The starting design is a helical minibinder of 90 residues that lays its first and third helices against a helix and nearby loops of a glutathione S-transferase from Pseudomonadota.

Target sequence: MSTLTLVTGNKTYSSWSLRPWLLLKHLGVEFHEISVPLHAPDATGQITRYSPSGRVPVLLDGNQVIWESLAIGEYLAERYPTVWPAEAHRRALARSAANEMHAGFTALREELPFNCRTRRSGVMPSHVAQAEIGRIVALWKTCRQTVHGEEGPWLFGCFTCADAMFAPVALRFHTYGVALPEEAKIYVDTVRQDHHVQTWIQAACAETAAIPEEERGKPVGENDAM

Starting design: SNLTKEERFDLTFYIAQNYLWQDKSEEALDVLQEAYRNEPEENKDELLEIIVLLFEYASQYMGDQEELDDMFDRMDRESGGRLREIEEQR

Structure prediction before any mutation:
């Protein structure tokens, strides 16, 4: 895989693009990046040059075209054994949690849209979104309970695709100041302190285009790279 | 105040869940019981559906299941048995 290309959307708004981008970065895999400005009138046309689905992210590997964040993760797992936990029980749990994050949490996604450039105030999640936050908190606790001692701060100790799949929601929790139990706050900080995540946020902060539908609440400041 | 039904339910859930995350079960129960007492009769069954949802998710993150069961029983008595009825219909 010496010439991988990842097609992504705006870093500020494209939670789906962050997932495979972050996974590739943590694997140490070199890749070319094609960034499509989602606000542009021809964004769909630009994306369909690369993607049968008309959506980002898309991974290009020679003649192979892989779309869907989780499918890209599984494609990479065929070559890179660290994409999922090595131990079978943890690996099954990691896949279950990642697939649940992929498939669900629609109230949370609607009410707290991904915007990693800014901090936002004045957004009260509905009880449905609050229940979804509670489910995520419980999922993270279940994952962390498999980790012993000095294995590291990620959901299963070392960074895996489960972390790539949950990184966007961890950033949503920071953006909107979501109240969380201490253990969940620690995981959000782990994600935010990751130097690859910081690189993404820094690039997002340099972007000037706004998508009004994604500007929920009132700004309180920028999510500076720290 | 001028809160809508949905706003009252959202605040009740939010405040109760935050107390439960802090292991403040009595404070959470007080919030739920007060919300139930103050809610107009025609809305009480909907509020109880939201309370069932809260308890379902609380069981996934609370360590003390006996405490959670006690809270549920006390809230069910407050509702005259209606909370358990609604849970069993789900």
């Amino acid at each position: 895989m010496s010439t991988l290309t990842l097609v992504t959307g705006n870093k500020t708004y494209s939670s789906w693009s962050l997932r495979p981008w972050l996974l590739l970065k943590h694997l140490g895999v070199e890749f070319h990046e094609i960034s499509v400005p989602l606000h542009a009138p021809d964004a769909t046309g630009q994306i369909t040059r690369y993607s049968p689905s008309g959506r980002v992210p898309v991974l290009l590997d020679g003649n192979q075209v892989i779309w869907e964040s989780l499918a890209i993760g599984e494609y990479l797992a065929e070559r890179y054994p660290t994409v999922w936990p090595a131990e079978a029980h943890r690996r099954a749990l990691a896949r279950s949690a990642a697939n649940e994050m992929h498939a669900g949490f629609t109230a949370l996604r609607e009410e707290l849209p991904f915007n990693c450039r800014t901090r936002r105030s004045g957004v009260m999640p509905s009880h449905v979104a609050q229940a979804e936050i509670g489910r995520i908190v419980a999922l993270w606790k279940t994952c962390r309970q498999t980790v012993h001692g000095e294995e590291g701060p990620w959901l299963f100790g070392c960074f895996t695709c489960a972390d790539a799949m949950f990184a966007p929601v961890a950033l949503r929790f920071h953006t909107y100041g979501v109240a969380l139990p201490e253990e969940a706050k620690i995981y959000v900080d782990t994600v935010r302190q990751d130097h690859h995540v910081q690189t993404w946020i820094q690039a997002a902060c340099a972007e000037t285009a706004a998508i009004p539908e994604e500007e929920r609440g009132k700004p309180v400041g920028e999510n500076d790279a720290m | 105040s001028n809160l809508t039904k949905e706003e009252r339910f959202d605040l009740t859930f939010y405040i109760a869940q935050n107390y439960l995350w802090q292991d403040k079960s009595e404070e959470a129960l007080d919030v739920l019981q007060e919300a139930y007492r103050n809610e107009p009769e025609e809305n009480k069954d909907e509020l109880l559906e939201i309370i069932v949802l809260l308890f379902e998710y609380a069981s996934q993150y609370m360590g003390d299941q006996e405490e959670l069961d006690d809270m549920f029983d006390r809230m069910d008595r407050e509702s005259g048995g209606r909370l358990r009825e609604i849970e069993e219909q789900r």

Every structure and outcome here is computed, so the rankings reflect predicted interfaces and not measured affinities.

On binder helix 1, Asp10 hydrogen-bonds to target His127, Gln17 bonds to the backbone of target Gln130, and Phe13, Tyr14 and Trp21 set their rings against the surface. On helix 3, Ile50, Leu53 and Tyr57 follow the target helix from His127 to Arg135, while Gln60 and Tyr61 add hydrogen bonds. All mutations are in the binder, and residues numbered above 90 belong to the target.

The first mutant is Leu53→Glu, replacing a leucine that rests on target Ala131. Predicted affinity falls, and the start remains the working design. Glu53 only grazes His127, and binder Tyr57 loses its contact with Arg135. A carboxylate is probably a poor partner for the alanine methyl group, which offers nothing to offset the cost of shedding water.

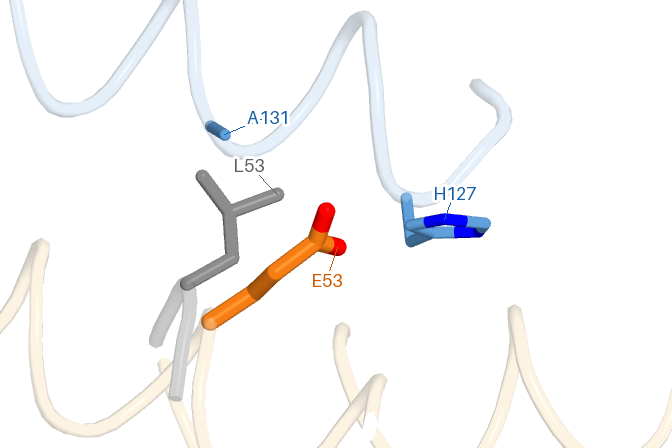
Leu53→Glu beside target His127 and Ala131, with the old side chain gray, the new one orange and target residues blue. These views use one predicted model apiece and draw its polar contacts as dashes; some don't hold up in repeat predictions, and the text doesn't count them.

Tyr14→Ala removes a helix 1 ring that lies against target Met124, Gln130 and Ala179. The mutant ranks about the same and is not kept. Alanine still reaches Gln130 but loses the other partners, suggesting that the ring's contacts with the target loops contribute little in this design.

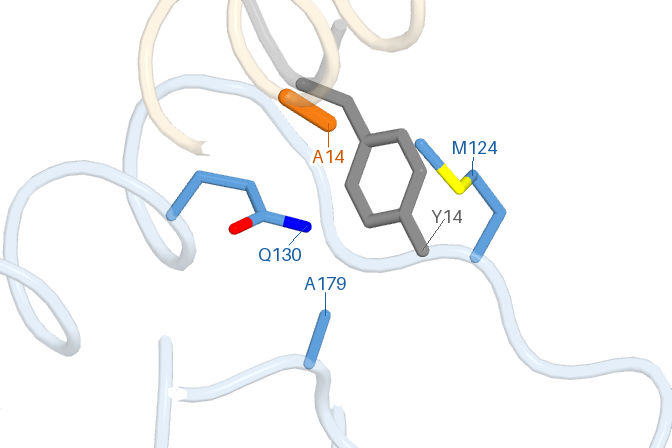
Tyr14→Ala with target Met124, Gln130 and Ala179.

Gly63→Asp puts an acidic side chain on a binder loop, where glycine has no lasting contact with the target. This mutant is predicted to bind far better and becomes the working design. Asp63 forms a salt bridge with target Lys141, and binder Tyr61 now settles against Gly134 and Ala138. The gain plausibly comes from both the charge pair and the closer seating of the end of helix 3.

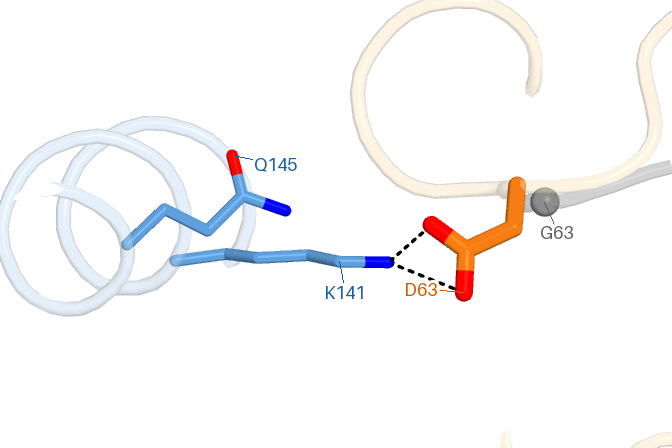
Gly63→Asp near target Lys141 and Gln145.

Phe13→Leu exchanges the ring covering target His127, Gln130 and Ala131 for a smaller, branched side chain. Predicted affinity falls sharply, so Phe13 stays. Leucine retains only His127. Elsewhere, binder Tyr14 parts from Gln130, Trp21 from Ile133 and Leu53 from Ala131, although Phe9 gains His127 and Tyr61 gains Val137. The spread of changes suggests that leucine disturbs how this particular design sits, and the loss of the ring alone need not be the cause.

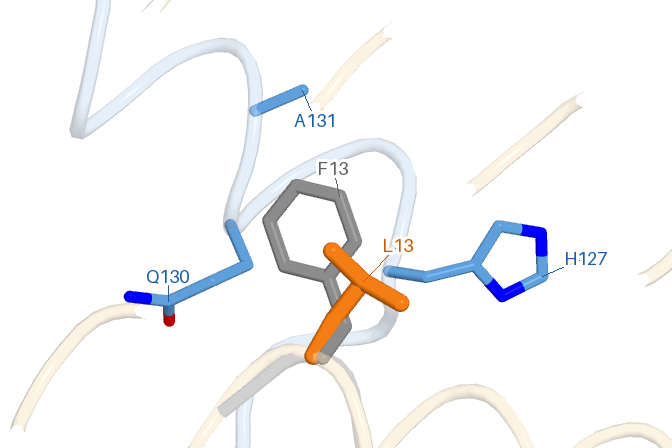
Phe13→Leu against target His127, Gln130 and Ala131.

Glu56→Phe + Glu87→Phe replaces acids on helices 3 and 5, neither of which consistently touches the target. The ranking is essentially unchanged, and both glutamates are retained. The phenylalanines find no stable partner either, so the added hydrophobic surface apparently goes unused.

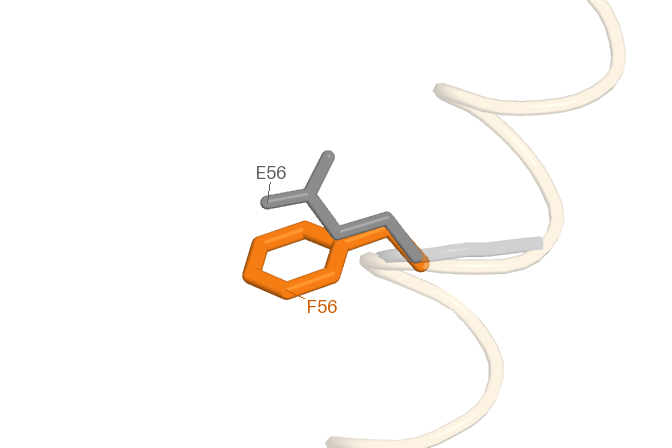
Glu56→Phe, with no target residue close enough to draw.

Phe9→Tyr adds a hydroxyl to a helix 1 ring that makes no persistent target contact. Predicted affinity holds level, and the working design is unchanged. Tyr9 is just as unengaged, which probably explains why an extra hydrogen-bonding group makes no difference.

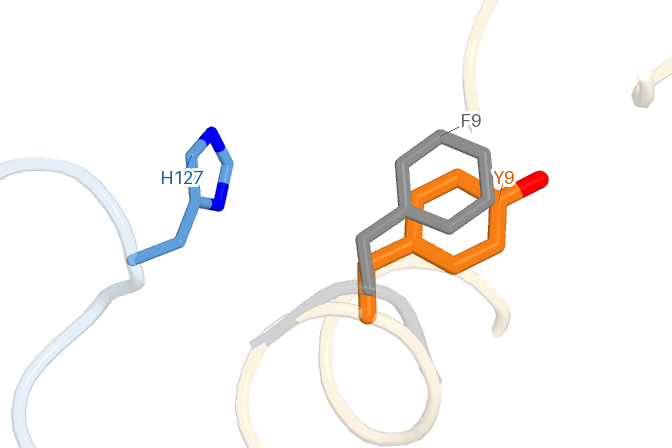
Phe9→Tyr near target His127.

Trp21→Phe shrinks the helix 1 aromatic that, in the working design, meets target Ile133, Val137, Ala179, Leu180 and Pro181. The mutant ranks higher and is carried forward. Phe21 gives up Ile133 but keeps the rest of this nonpolar patch, and binder Tyr61 picks up Val137. The smaller ring may let the neighboring helix fit more closely, though such an indirect benefit could depend on the surrounding sequence.

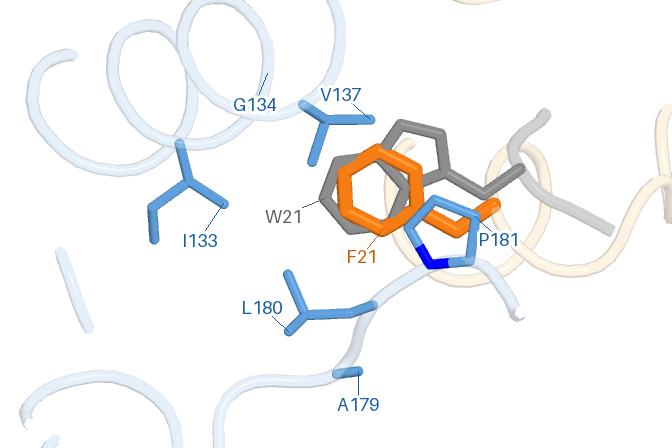
Trp21→Phe among target Ile133, Val137, Ala179, Leu180 and Pro181.

Tyr61→Arg changes a residue that now lies across target Gly134, Val137 and Ala138 and shares a backbone hydrogen bond with Lys141. It is predicted to bind far worse, and tyrosine stays. No reliable bound arrangement emerges, so the arginine's contacts cannot be described. A flat ring likely suits this nonpolar stretch of helix, whereas arginine would bring a flexible chain and a positive charge close to Lys141.

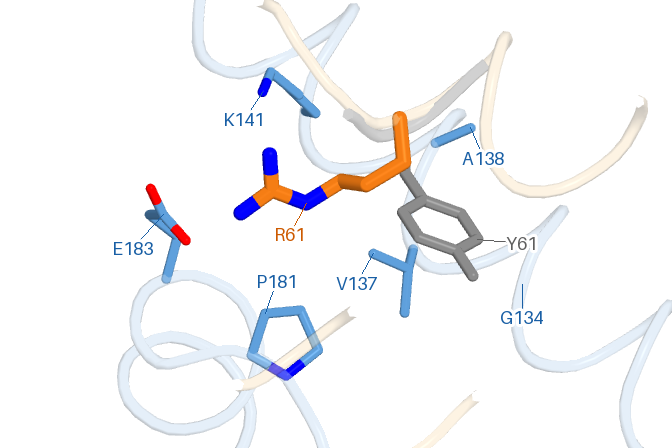
Tyr61→Arg laid onto the earlier design's pose, with target Gly134, Val137, Ala138 and Lys141.

Tyr57→Leu + Asp63→Glu alters both the ring resting on target Ala131 and Arg135 and the acid paired with Lys141. The pair ranks level with the working design and is set aside. Leu57 touches the same residues as tyrosine, and Glu63 preserves the salt bridge. Each replacement seems to do its predecessor's job, although opposing effects could be hidden in the combined result.

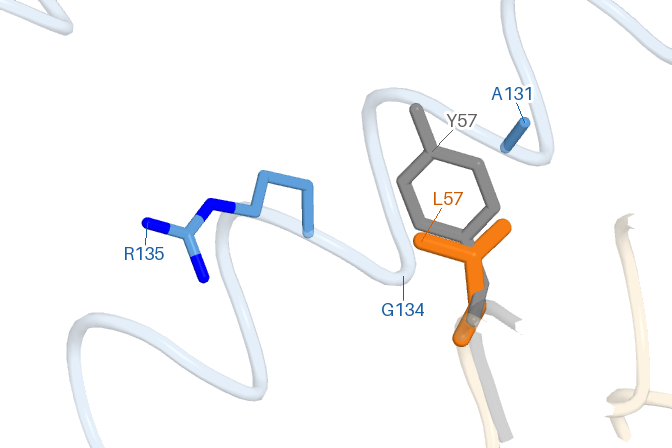
Tyr57→Leu with target Ala131, Gly134 and Arg135.

Ile50→Val + Tyr57→Val shortens two helix 3 side chains, the first touching target His127 and the second Ala131 and Arg135. Predicted affinity rises, and both valines enter the working design. Val50 keeps His127, while Val57 holds the tyrosine's partners and adds Gly134. Compact nonpolar groups may allow a closer approach to the small alanine and glycine of the target helix, but neither mutation can be credited separately.

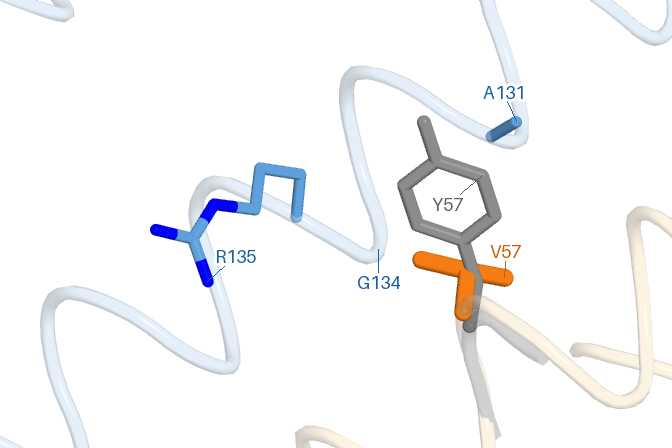
Tyr57→Val facing target Ala131, Gly134 and Arg135.

Phe21→Trp + Gln60→Thr restores the larger ring where phenylalanine meets target Val137, Ala179, Leu180 and Pro181, and replaces the glutamine that hydrogen-bonds to Arg135. Together they are expected neither to help nor to hurt, and neither is adopted. Trp21 gains Ile133 and loses Ala179, while Thr60 only brushes Arg135 and Ala138. Binder Asp10 and Tyr14 lose backbone hydrogen bonds with Gln130, and Tyr61 leaves Val137. The contacts do not explain why the ranking survives these losses.

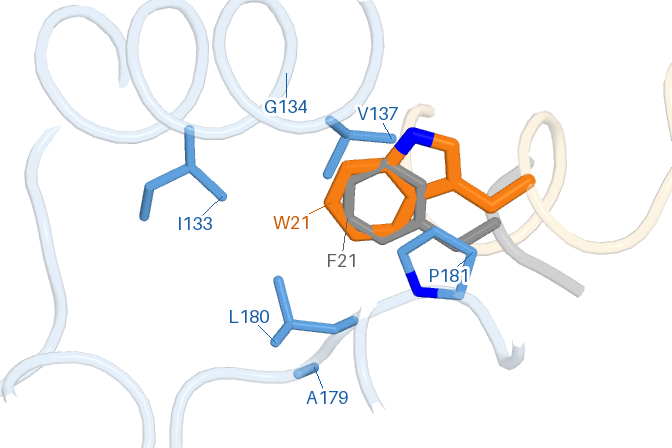
Phe21→Trp in the double mutant, with target Ile133, Val137, Ala179, Leu180 and Pro181.

Phe21→Trp now comes alone, again replacing the ring on target Val137 and the Ala179 to Pro181 loop. Predicted affinity is about the same, so Phe21 remains. Tryptophan keeps all those partners, while binder Tyr61 again loses Val137. Phenylalanine's earlier advantage does not reappear with Val50 and Val57 present, suggesting that the preferred ring size depends on how helix 3 sits.

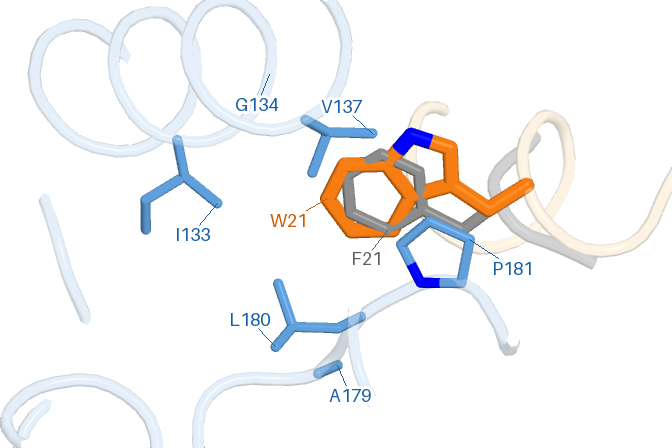
Phe21→Trp alone, with target Ile133, Val137, Ala179, Leu180 and Pro181.

Lys24→Gln + Val57→Glu changes a loop lysine with no regular target partner and the valine lying on Ala131, Gly134 and Arg135. The mutant ranks lower and is dropped. Gln24 remains unengaged, and Glu57 keeps only Ala131, forming no salt bridge with Arg135. Binder Gln17 gains packing against Gln130, and Gln22 a hydrogen bond to the Leu180 backbone. A charge placed over nonpolar surface is the likelier cause, echoing Glu53, though the two mutations are not separated.

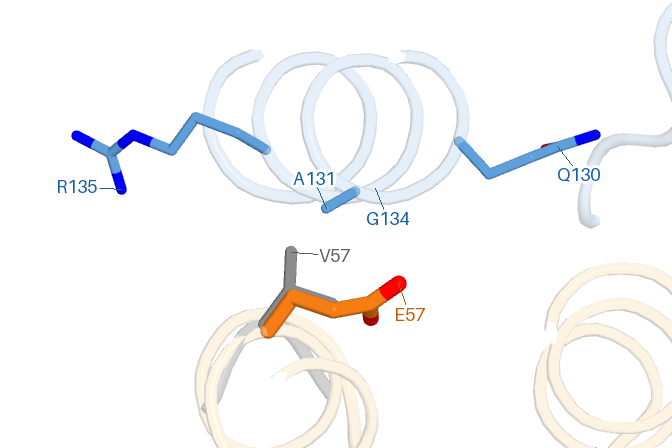
Val57→Glu with target Gln130, Ala131, Gly134 and Arg135.

Leu11→Tyr enlarges a helix 1 residue that only just reaches target Met124. The ranking does not appreciably move, and leucine is retained. Tyr11 makes fuller contact with the methionine, but as with Tyr14→Ala, coverage of this loop residue appears to matter little.

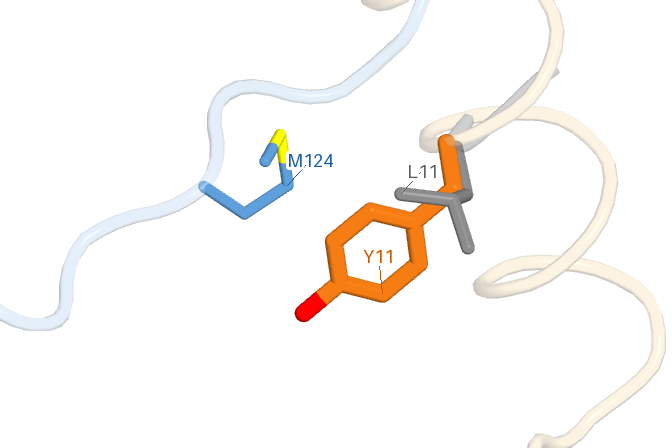
Leu11→Tyr beside target Met124.

Phe13→Val puts a short, branched side chain in place of the ring on target His127, Gln130 and Ala131. It is predicted to bind about as well as the working design, which keeps Phe13. Valine holds His127 and Gln130, while binder Leu11 gains Met124, Tyr14 gains Pro125 and Phe21 gains Ile133. The backbone hydrogen bonds linking Asp10 and Tyr14 to Gln130 disappear, as does the contact between Val57 and Arg135. The new packing may compensate. Since leucine was tried in an earlier design, the contrast could reflect either side-chain shape or the intervening mutations.

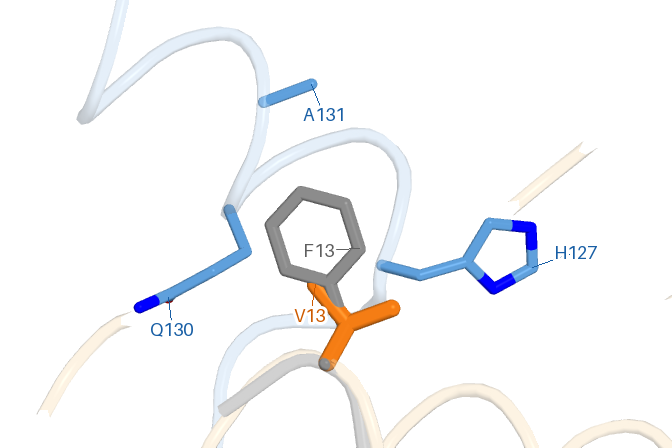
Phe13→Val against target His127, Gln130 and Ala131.

The best design overall carries Trp21→Phe + Ile50→Val + Tyr57→Val + Gly63→Asp. It ranks far higher than the start, and its interface is predicted with confidence.

Final design: SNLTKEERFDLTFYIAQNYLFQDKSEEALDVLQEAYRNEPEENKDELLEVIVLLFEVASQYMDDQEELDDMFDRMDRESGGRLREIEEQR

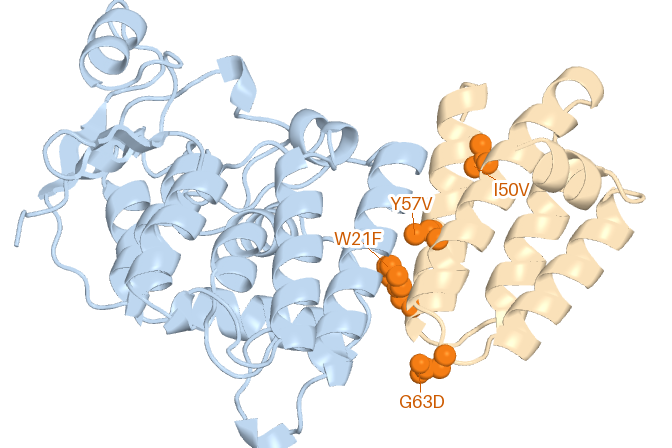
The final complex, with the target pale blue, the binder pale orange and side chains that differ from the start as orange spheres.

Against this target, the predictions favor nonpolar cover along the helix face formed by Ala131, Gly134, Val137 and Ala138, with an acid at binder position 63 to meet Lys141. Aspartate there gives the clearest predicted gain, and glutamate appears acceptable in a double mutant. Binder Leu53 and Tyr61 supply much of the cover, and valines at 50 and 57 are favored as a pair. An aromatic at 21 occupies the patch between target Val137 and Pro181, with phenylalanine matching or exceeding tryptophan. Phenylalanine is the safest choice at 13, although valine is tolerated in the final background. Binder Asp10, Gln17 and Gln60 provide modelled hydrogen bonds whose individual worth is untested.

The predictions disfavor glutamate at 53 and probably at 57, arginine at 61, and leucine at 13 in the setting tried. Extra bulk near target Met124, or at positions that do not reach the target, is expected to bring little.